# Reading a minibinder's interface with a CYTH domain

A tryptophan lies among tyrosines and a phenylalanine on the strands of the target, a CYTH domain-containing protein from Thermoprotei. Together with a neighbouring helix and several charged side chains, these rings form the site for a 64-residue minibinder.

Target sequence: MFEYEIKVKVIQGGINEILRKLKLIGFRIIDYRFEDDSYVDLRSCRDVKPDSVLRIRKVVRKDGVSGELTFKGPRISDKVKLREELSVEINEPDTLREAFKKLGFKLFSVKKWRYVATRGRENVFVDDVESLGTFIEYEVINAESVDEFMKMFNKFIRELNINVSKPIIKSYLELILEGRHNDGSCVSD

Starting binder sequence: EEEEEEDEEERLRKKLVKALEKLLRKHMKKYFEFISSDDDDDEKGEELAQEVREAYRLYEKAMR

Co-folded model of the target and the binder:
Amino acid sequence: MFEYEIKVKVIQGGINEILRKLKLIGFRIIDYRFEDDSYVDLRSCRDVKPDSVLRIRKVVRKDGVSGELTFKGPRISDKVKLREELSVEINEPDTLREAFKKLGFKLFSVKKWRYVATRGRENVFVDDVESLGTFIEYEVINAESVDEFMKMFNKFIRELNINVSKPIIKSYLELILEGRHNDGSCVSD
Amino acid sequence: EEEEEEDEEERLRKKLVKALEKLLRKHMKKYFEFISSDDDDDEKGEELAQEVREAYRLYEKAMR
């Protein structure tokens, strides 16, 4: 099964306005969480394929705190797959982070408040990403084609009636690292 | 003696972190009830969101 997803940056408008507009066009807000992500810098690891990801995620919700360790393999340009993904739940994400720091790994941080809204097969994620701003990720469960997905996305954007960027392919981590590169920092990606 | 003081400080820090986590989740619950409702009072929404962000800042600082 292919998952179609598109990400755009919100040009103008606050979180509460976006959520209100989503509700006006029939979405329900079903989840709200803080995601504190640490990406382990693998660039010094000899046998790791480029574009591999190791992420420690701490999630804070109204009903508890949880953690997840995720491996993602390199992005595949093949239309049938995005990338290999392996995940495990972890009880102590902060302890795991500390272990990696003590082993000498650098960690890159991405922190966001994520709001989850749904309308039928449409899932919308509104992300308030620290240092980057506000983004909307849009996906459709069981879309049959790229053309169907894009038609639904374009209709959604017209209905929502907010000013957004063109689609963004890069991850939040990649966007953060680009900013640091412009400040004279070295970036590998 | 000095080890006993350090152990007591760590115990108190852990208790503080737990209390701040509970406070954070309480604010998150209030804000979630607002955003999932039909209430469209943007000023109230901003106040609730800010209370969550402040509670998280305290919680995160205590985790250090």

The binder's first helix lays M28, Y31, F32 and I35 around target Y32. A loop passes target K23, and the second helix sets V52, R53 and Y56 against the tryptophan, target W113.

All structures here are computed, and each effect comes from comparing predicted interfaces, with nothing measured. Every candidate is judged against the parent sequence, the best binder up to that point.

## M28->D/K29->E/R53->H

Q: What is M28->D/K29->E/R53->H likely to do to binding?

A: Likely diminish it greatly, so the parent sequence stays. Binder M28 lies against target Y32, V60, R61, K62 and W113. Aspartate hydrogen-bonds to target Y32 and the K62 backbone but loses the rest. Binder E29 still touches target K62, while H53 gives up the salt bridge to target D128 and hydrogen-bonds to W113. Lost nonpolar packing and lost charge pairing may both contribute.

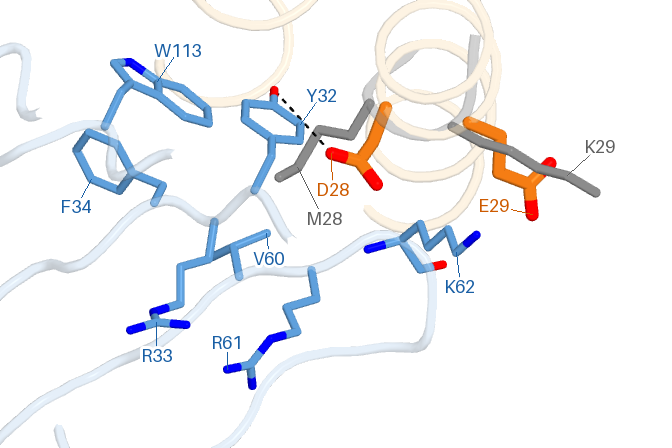
M28->D and K29->E near target Y32, V60, K62 and W113, with old side chains gray, new ones orange and target residues blue. Here and below, any dashes link polar atoms that lie close in one sampled model; the description keeps to bonds found in a majority of the models.

## E46->D

Q: How does E46->D rate as a change to binding?

A: Neutral, most likely, and it is not kept. On the binder's second helix, E46 only grazes target N16. The shorter aspartate retains the charge and forms a hydrogen bond there, perhaps worth little because water competes for the same groups.

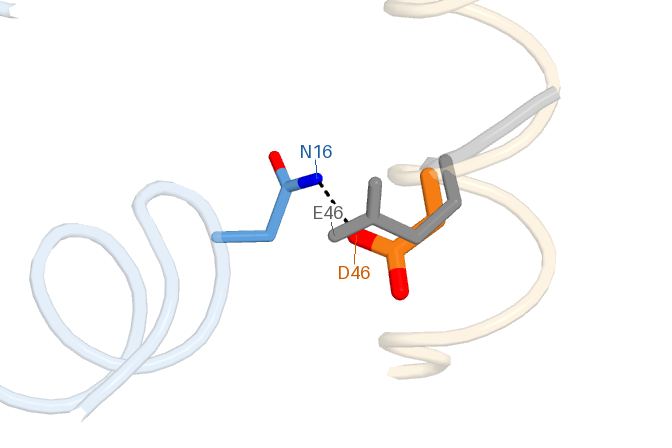
E46->D beside target N16.

## R25->L

Q: How does R25->L compare with the parent sequence?

A: It probably matches the parent, which stays. On the binder's first helix, R25 rests against target R61, K62 and G64 and hydrogen-bonds to the K62 backbone. Leucine keeps only the packing with target K62 and G64, suggesting that the charge and hydrogen bond are dispensable.

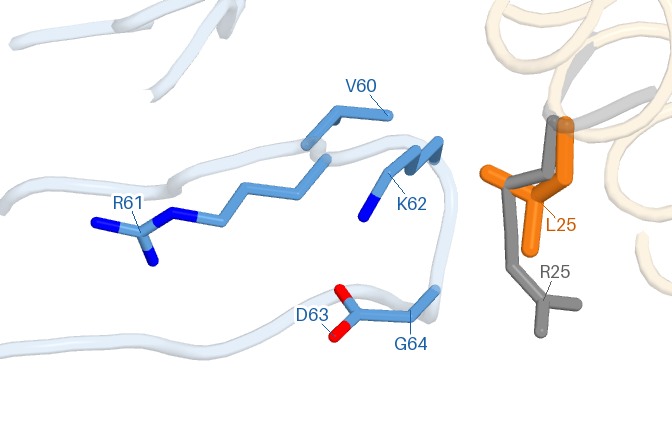
R25->L beside target R61, K62 and G64.

## D39->S

Q: What is D39->S likely to do to binding?

A: Likely nothing, so the parent sequence stands. Binder loop residue D39 brushes target K23, whereas serine forms a backbone hydrogen bond with it. Such a bond needs no particular side chain and seems to add little here.

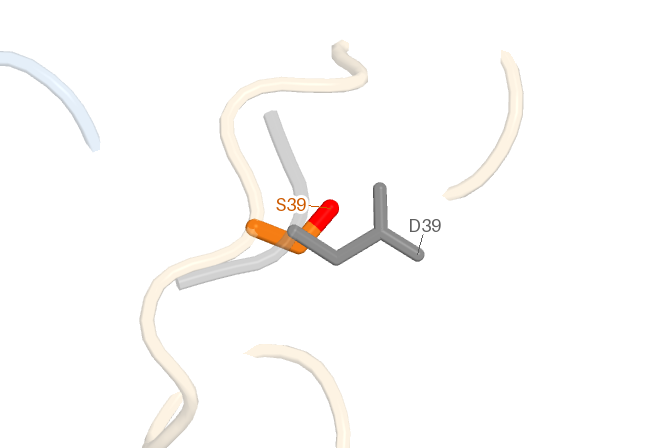
D39->S, with no target residue near enough to be drawn.

## R25->E

Q: How would you rate the effect of R25->E on binding?

A: Most likely neutral, and the mutation is set aside. Glutamate still lies against target K62, and its hydrogen bond goes to the backbone of target G64 instead of K62. Even a charge reversal appears tolerable beside this target loop.

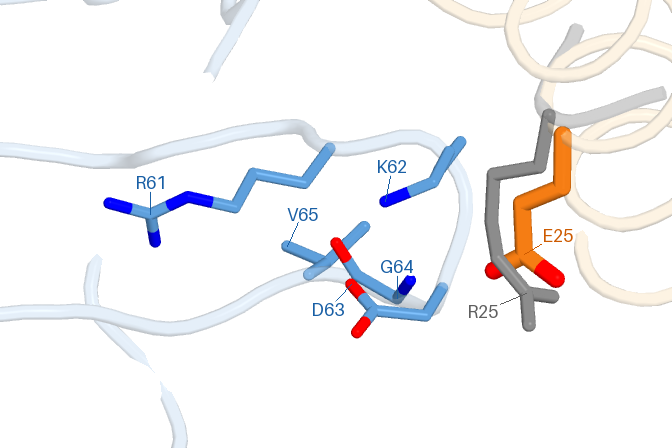
R25->E near target K62, D63 and G64.

## D42->E

Q: How does D42->E fare against the parent sequence?

A: It probably performs about the same, so nothing is carried forward. On the binder's second helix, both aspartate and glutamate form a salt bridge with target R20. The extra methylene apparently just preserves the existing pairing.

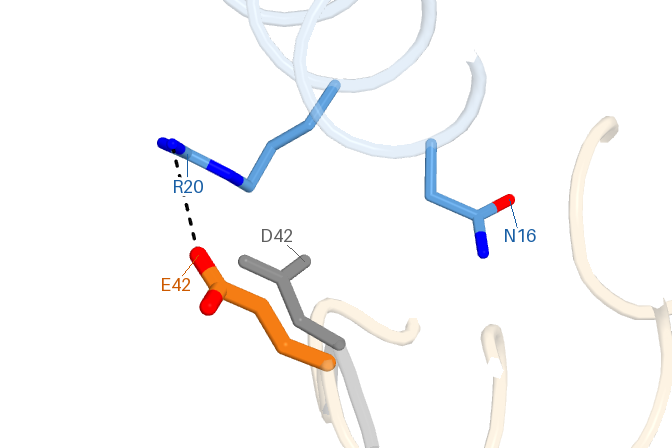
D42->E beside target N16 and R20.

## L24->W/R25->W/Y56->W

Q: What is the likely effect of L24->W/R25->W/Y56->W on binding?

A: A large predicted loss, and the candidate is dropped. Binder W24 still meets target V60, W25 retains only target K62, and W56 adds target V60 to F34 and W113. Nearby, binder E21, M28 and K29 lose their packing with target V65, V60 and K62, respectively. The bulky rings may crowd the first helix, though no single mutation can be blamed.

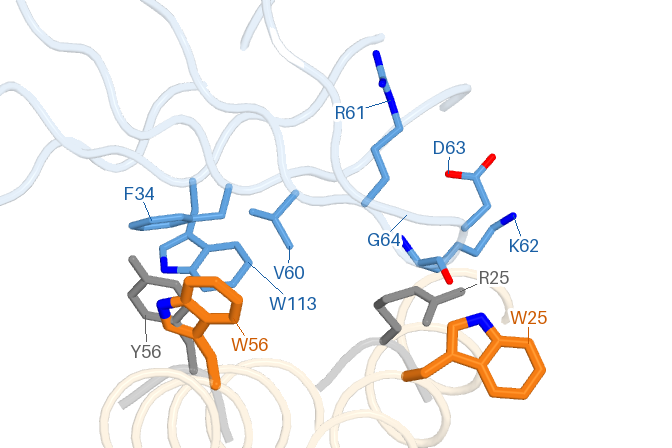
R25->W and Y56->W among target F34, V60, K62 and W113.

## E21->D/M28->H/Y31->F

Q: How does E21->D/M28->H/Y31->F rate as a change to binding?

A: Very harmful, most likely, so the parent sequence remains. Shortening binder E21 nearly removes its contact with target V65. Binder H28 keeps much of methionine's packing and gains hydrogen bonds to the target backbone, but misses target W113. Binder F31 stays against target Y32 and Y115, yet lacks the hydroxyl to bond with N16. A more polar position 28 and the missing hydroxyl are both plausible causes.

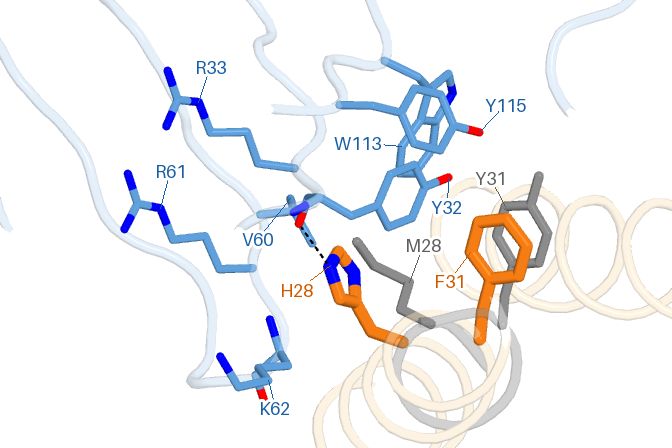
M28->H and Y31->F near target Y32, K62, W113 and Y115.

## E46->D/V52->R/R53->Y

Q: How does E46->D/V52->R/R53->Y compare with the parent sequence?

A: It probably falls far short, and it is discarded. In the parent, binder V52 and R53 rest on target W113, and R53 pairs with target D128. The candidate cannot be placed reliably, so its contacts are unknown. Since E46->D alone appears neutral, suspicion falls on the long, charged arginine replacing a compact valine, the removal of the charge at 53, or both.

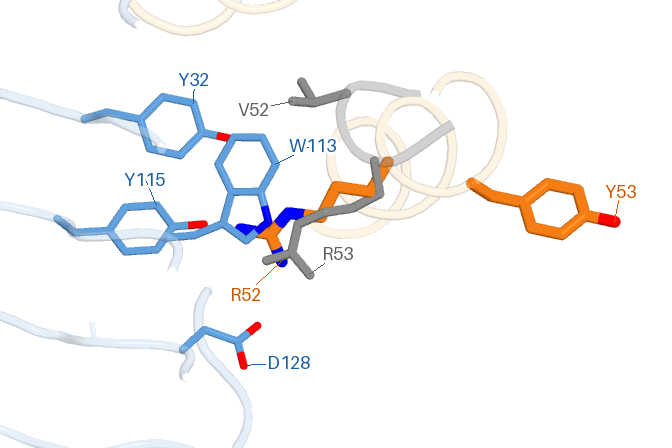
V52->R and R53->Y, with the candidate laid onto the parent's pose, near target Y32, W113, Y115 and D128.

## A49->L

Q: What is A49->L likely to do to binding?

A: Likely enhance it, and this candidate becomes the parent sequence. On the binder's second helix, A49 has no consistent target contact, while leucine lightly reaches target I15, N16 and Y115. Elsewhere, binder Y56 gains a hydrogen bond to target E130 and binder R25 meets target V60, although binder M28 and R53 lose packing with target K62 and W113, respectively. Leucine may fill a gap between the target's helix and strands, but such faint contacts explain the gain only partly.

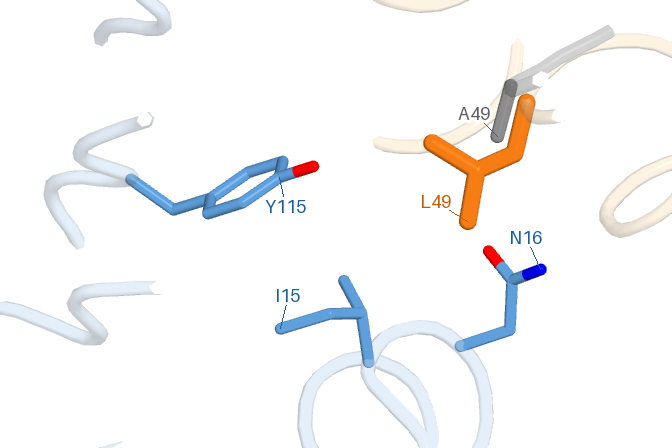
A49->L beside target I15, N16 and Y115.

## S37->D/D39->Y/Y59->D

Q: How would you rate the effect of S37->D/D39->Y/Y59->D on binding?

A: Most likely very harmful, so the parent sequence keeps only A49->L. In the parent, binder loop residue S37 makes a backbone hydrogen bond to target K23, which D39 skims, and binder Y59 hydrogen-bonds to target K58. None of the replacements holds a lasting contact. The binder shifts, pulling I35 off target I29 and Y32 and breaking the bond from G45 to target N16. The original residues may help position the helices, but their roles cannot be separated.

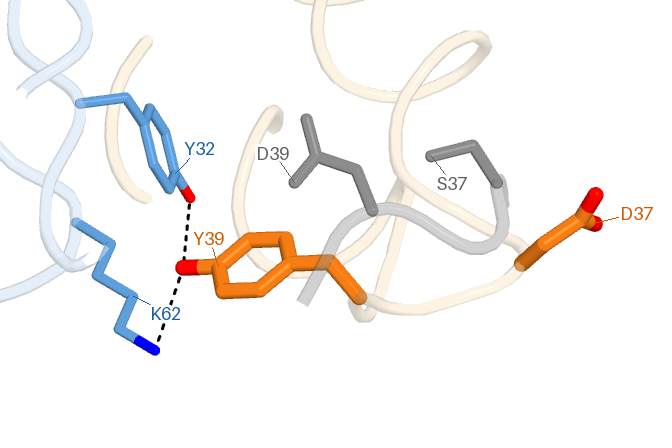
D39->Y and S37->D, with the old binder laid onto the new pose, and target Y32 and K62 drawn.

## Y31->I

Q: How does Y31->I fare against the parent sequence?

A: It probably underperforms, and tyrosine is retained. From the binder's first helix, Y31 nestles against target N16, Y32 and Y115 and hydrogen-bonds to N16. Isoleucine touches only target Y32. Hydrophobic character alone seems insufficient where a long ring with a polar tip can link the target's strands to its helix.

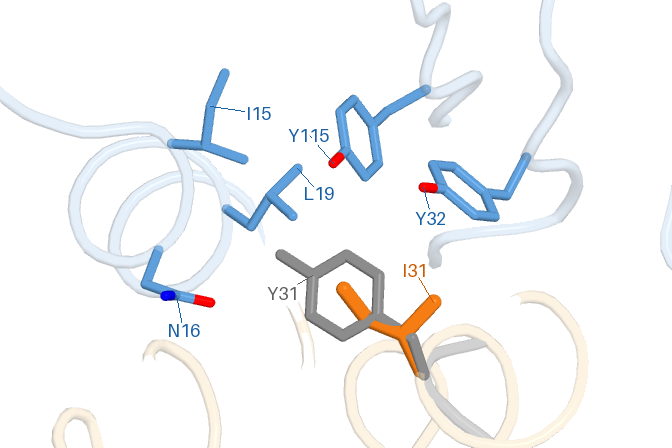
Y31->I among target N16, Y32 and Y115.

## L24->I/D42->L/E60->R

Q: What is L24->I/D42->L/E60->R likely to do to binding?

A: Likely strengthen it, and all three mutations join A49->L in the parent sequence. On the second helix, binder E60 pairs with target K111 but sits near the like-charged target E130. Arginine reverses this, forming a salt bridge with E130 while lying against the positive K111.

Binder L42 exchanges a salt bridge with target R20 for packing against N16 and R20, and binder D40 takes over that bridge. Binder E21 also pairs with target K58, while position 24 remains marginal. The new packing and rearranged charges may both help, but no mutation earns the credit alone.

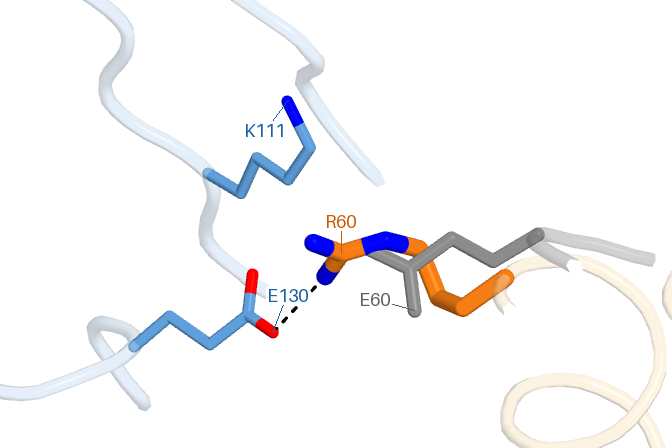
E60->R beside target K111 and E130.

## R25->E/E46->H/Y56->T

Q: How does R25->E/E46->H/Y56->T rate as a change to binding?

A: Harmful, most likely, so it is not adopted. Binder E25 loses arginine's packing against target V60, K62 and G64, and H46 loses the parent's hydrogen bond to target N16. Binder T56 still meets target F34 and W113 but no longer reaches E130. Because R25->E appears neutral in an earlier parent, the other mutations are the likelier causes.

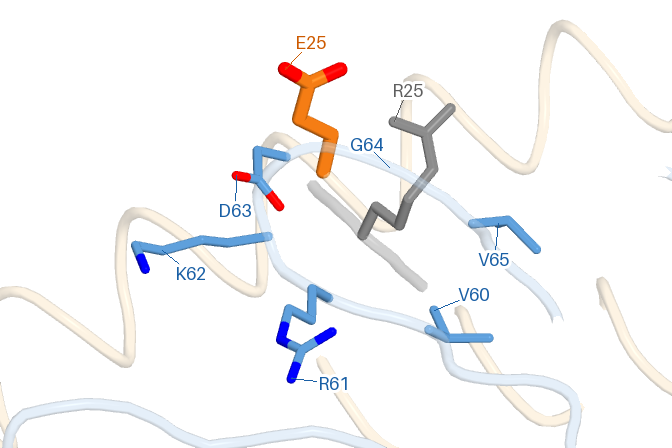
R25->E near target V60, K62, D63 and G64.

## E21->K/D39->E/G45->Y

Q: How does E21->K/D39->E/G45->Y compare with the parent sequence?

A: It probably does worse, leaving the parent in place. Binder E21 forms a salt bridge with target K58, whereas lysine puts a like charge there. Binder E39 gains a backbone hydrogen bond to target K23. Binder Y45 keeps glycine's backbone bond to target N16, leans on that residue and hydrogen-bonds to target K23. Repulsion may outweigh these additions, or the ring may be awkward to fit where glycine sits.

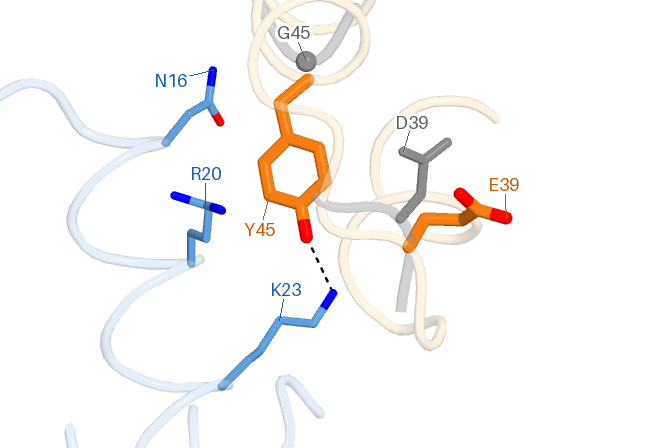
G45->Y and D39->E near target N16, R20 and K23.

## M28->W/D40->Y/Y56->D

Q: What is the likely effect of M28->W/D40->Y/Y56->D on binding?

A: It is expected to weaken binding sharply, so the parent sequence is unchanged. Binder W28 retains most of methionine's partners. In the binder's loop, Y40 touches target R20, K23 and L24 but forfeits the salt bridge with R20. Binder D56 keeps target W113 while losing F34 and E130. A carboxylate plausibly suits this aromatic patch and its acidic neighbour poorly, though the other mutations may share the cost.

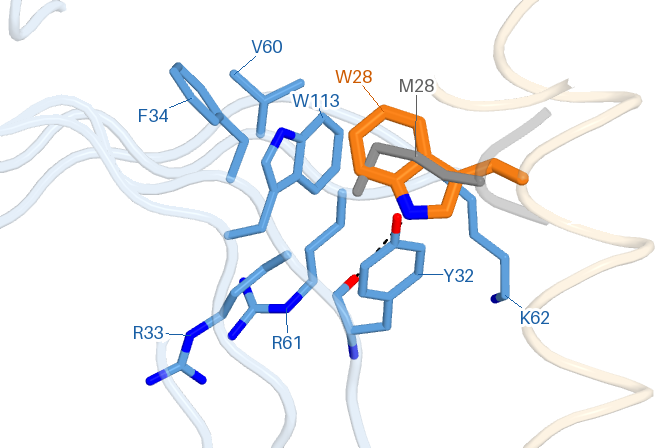
M28->W among target Y32, V60, K62 and W113.

## What this target wants from a binder

The best design carries L24->I/D42->L/A49->L/E60->R. It is predicted to be far better than the start, with a confidently modelled interface.

Final binder sequence: EEEEEEDEEERLRKKLVKALEKLIRKHMKKYFEFISSDDDDLEKGEELLQEVREAYRLYRKAMR

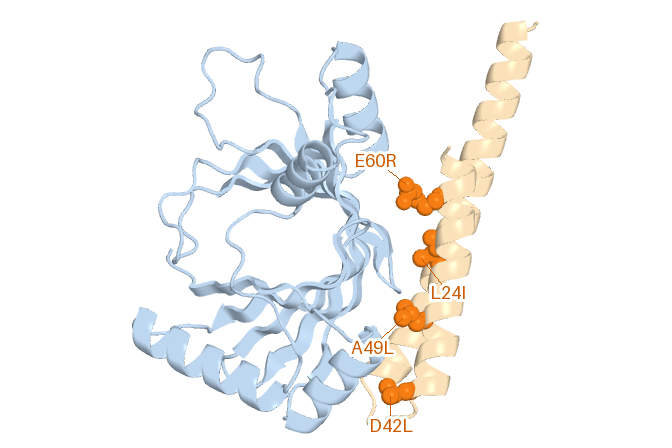
The whole final complex, with the target pale blue, the binder pale orange and side chains that differ from the start as orange spheres.

The predictions favor a largely nonpolar face on the binder's first helix, with M28, Y31, F32 and I35 surrounding target Y32. Tyrosine at 31 has direct support, while flexible methionine at 28 is supported only by combined mutations. On the second helix, they favor leucine over alanine at 49 and, less certainly, compact V52 against target W113 and aromatic Y56 reaching target F34, W113 and E130.

Around this core, the favored design pairs binder E21 with target K58, D40 with target R20, R53 with target D128 and R60 with target E130. Binder L42 rests on the target's helix, and binder S37 and G45 make backbone hydrogen bonds to it. Binder position 25 tolerates leucine or glutamate in the starting design.

The predictions argue against combinations that put charges at binder positions 28, 52 or 56, introduce several tryptophans together, set a lysine against target K58, or disturb the loop and Y59 at once. They give little reward for an added hydrogen bond alone, and favor extending nonpolar contact while preserving the core.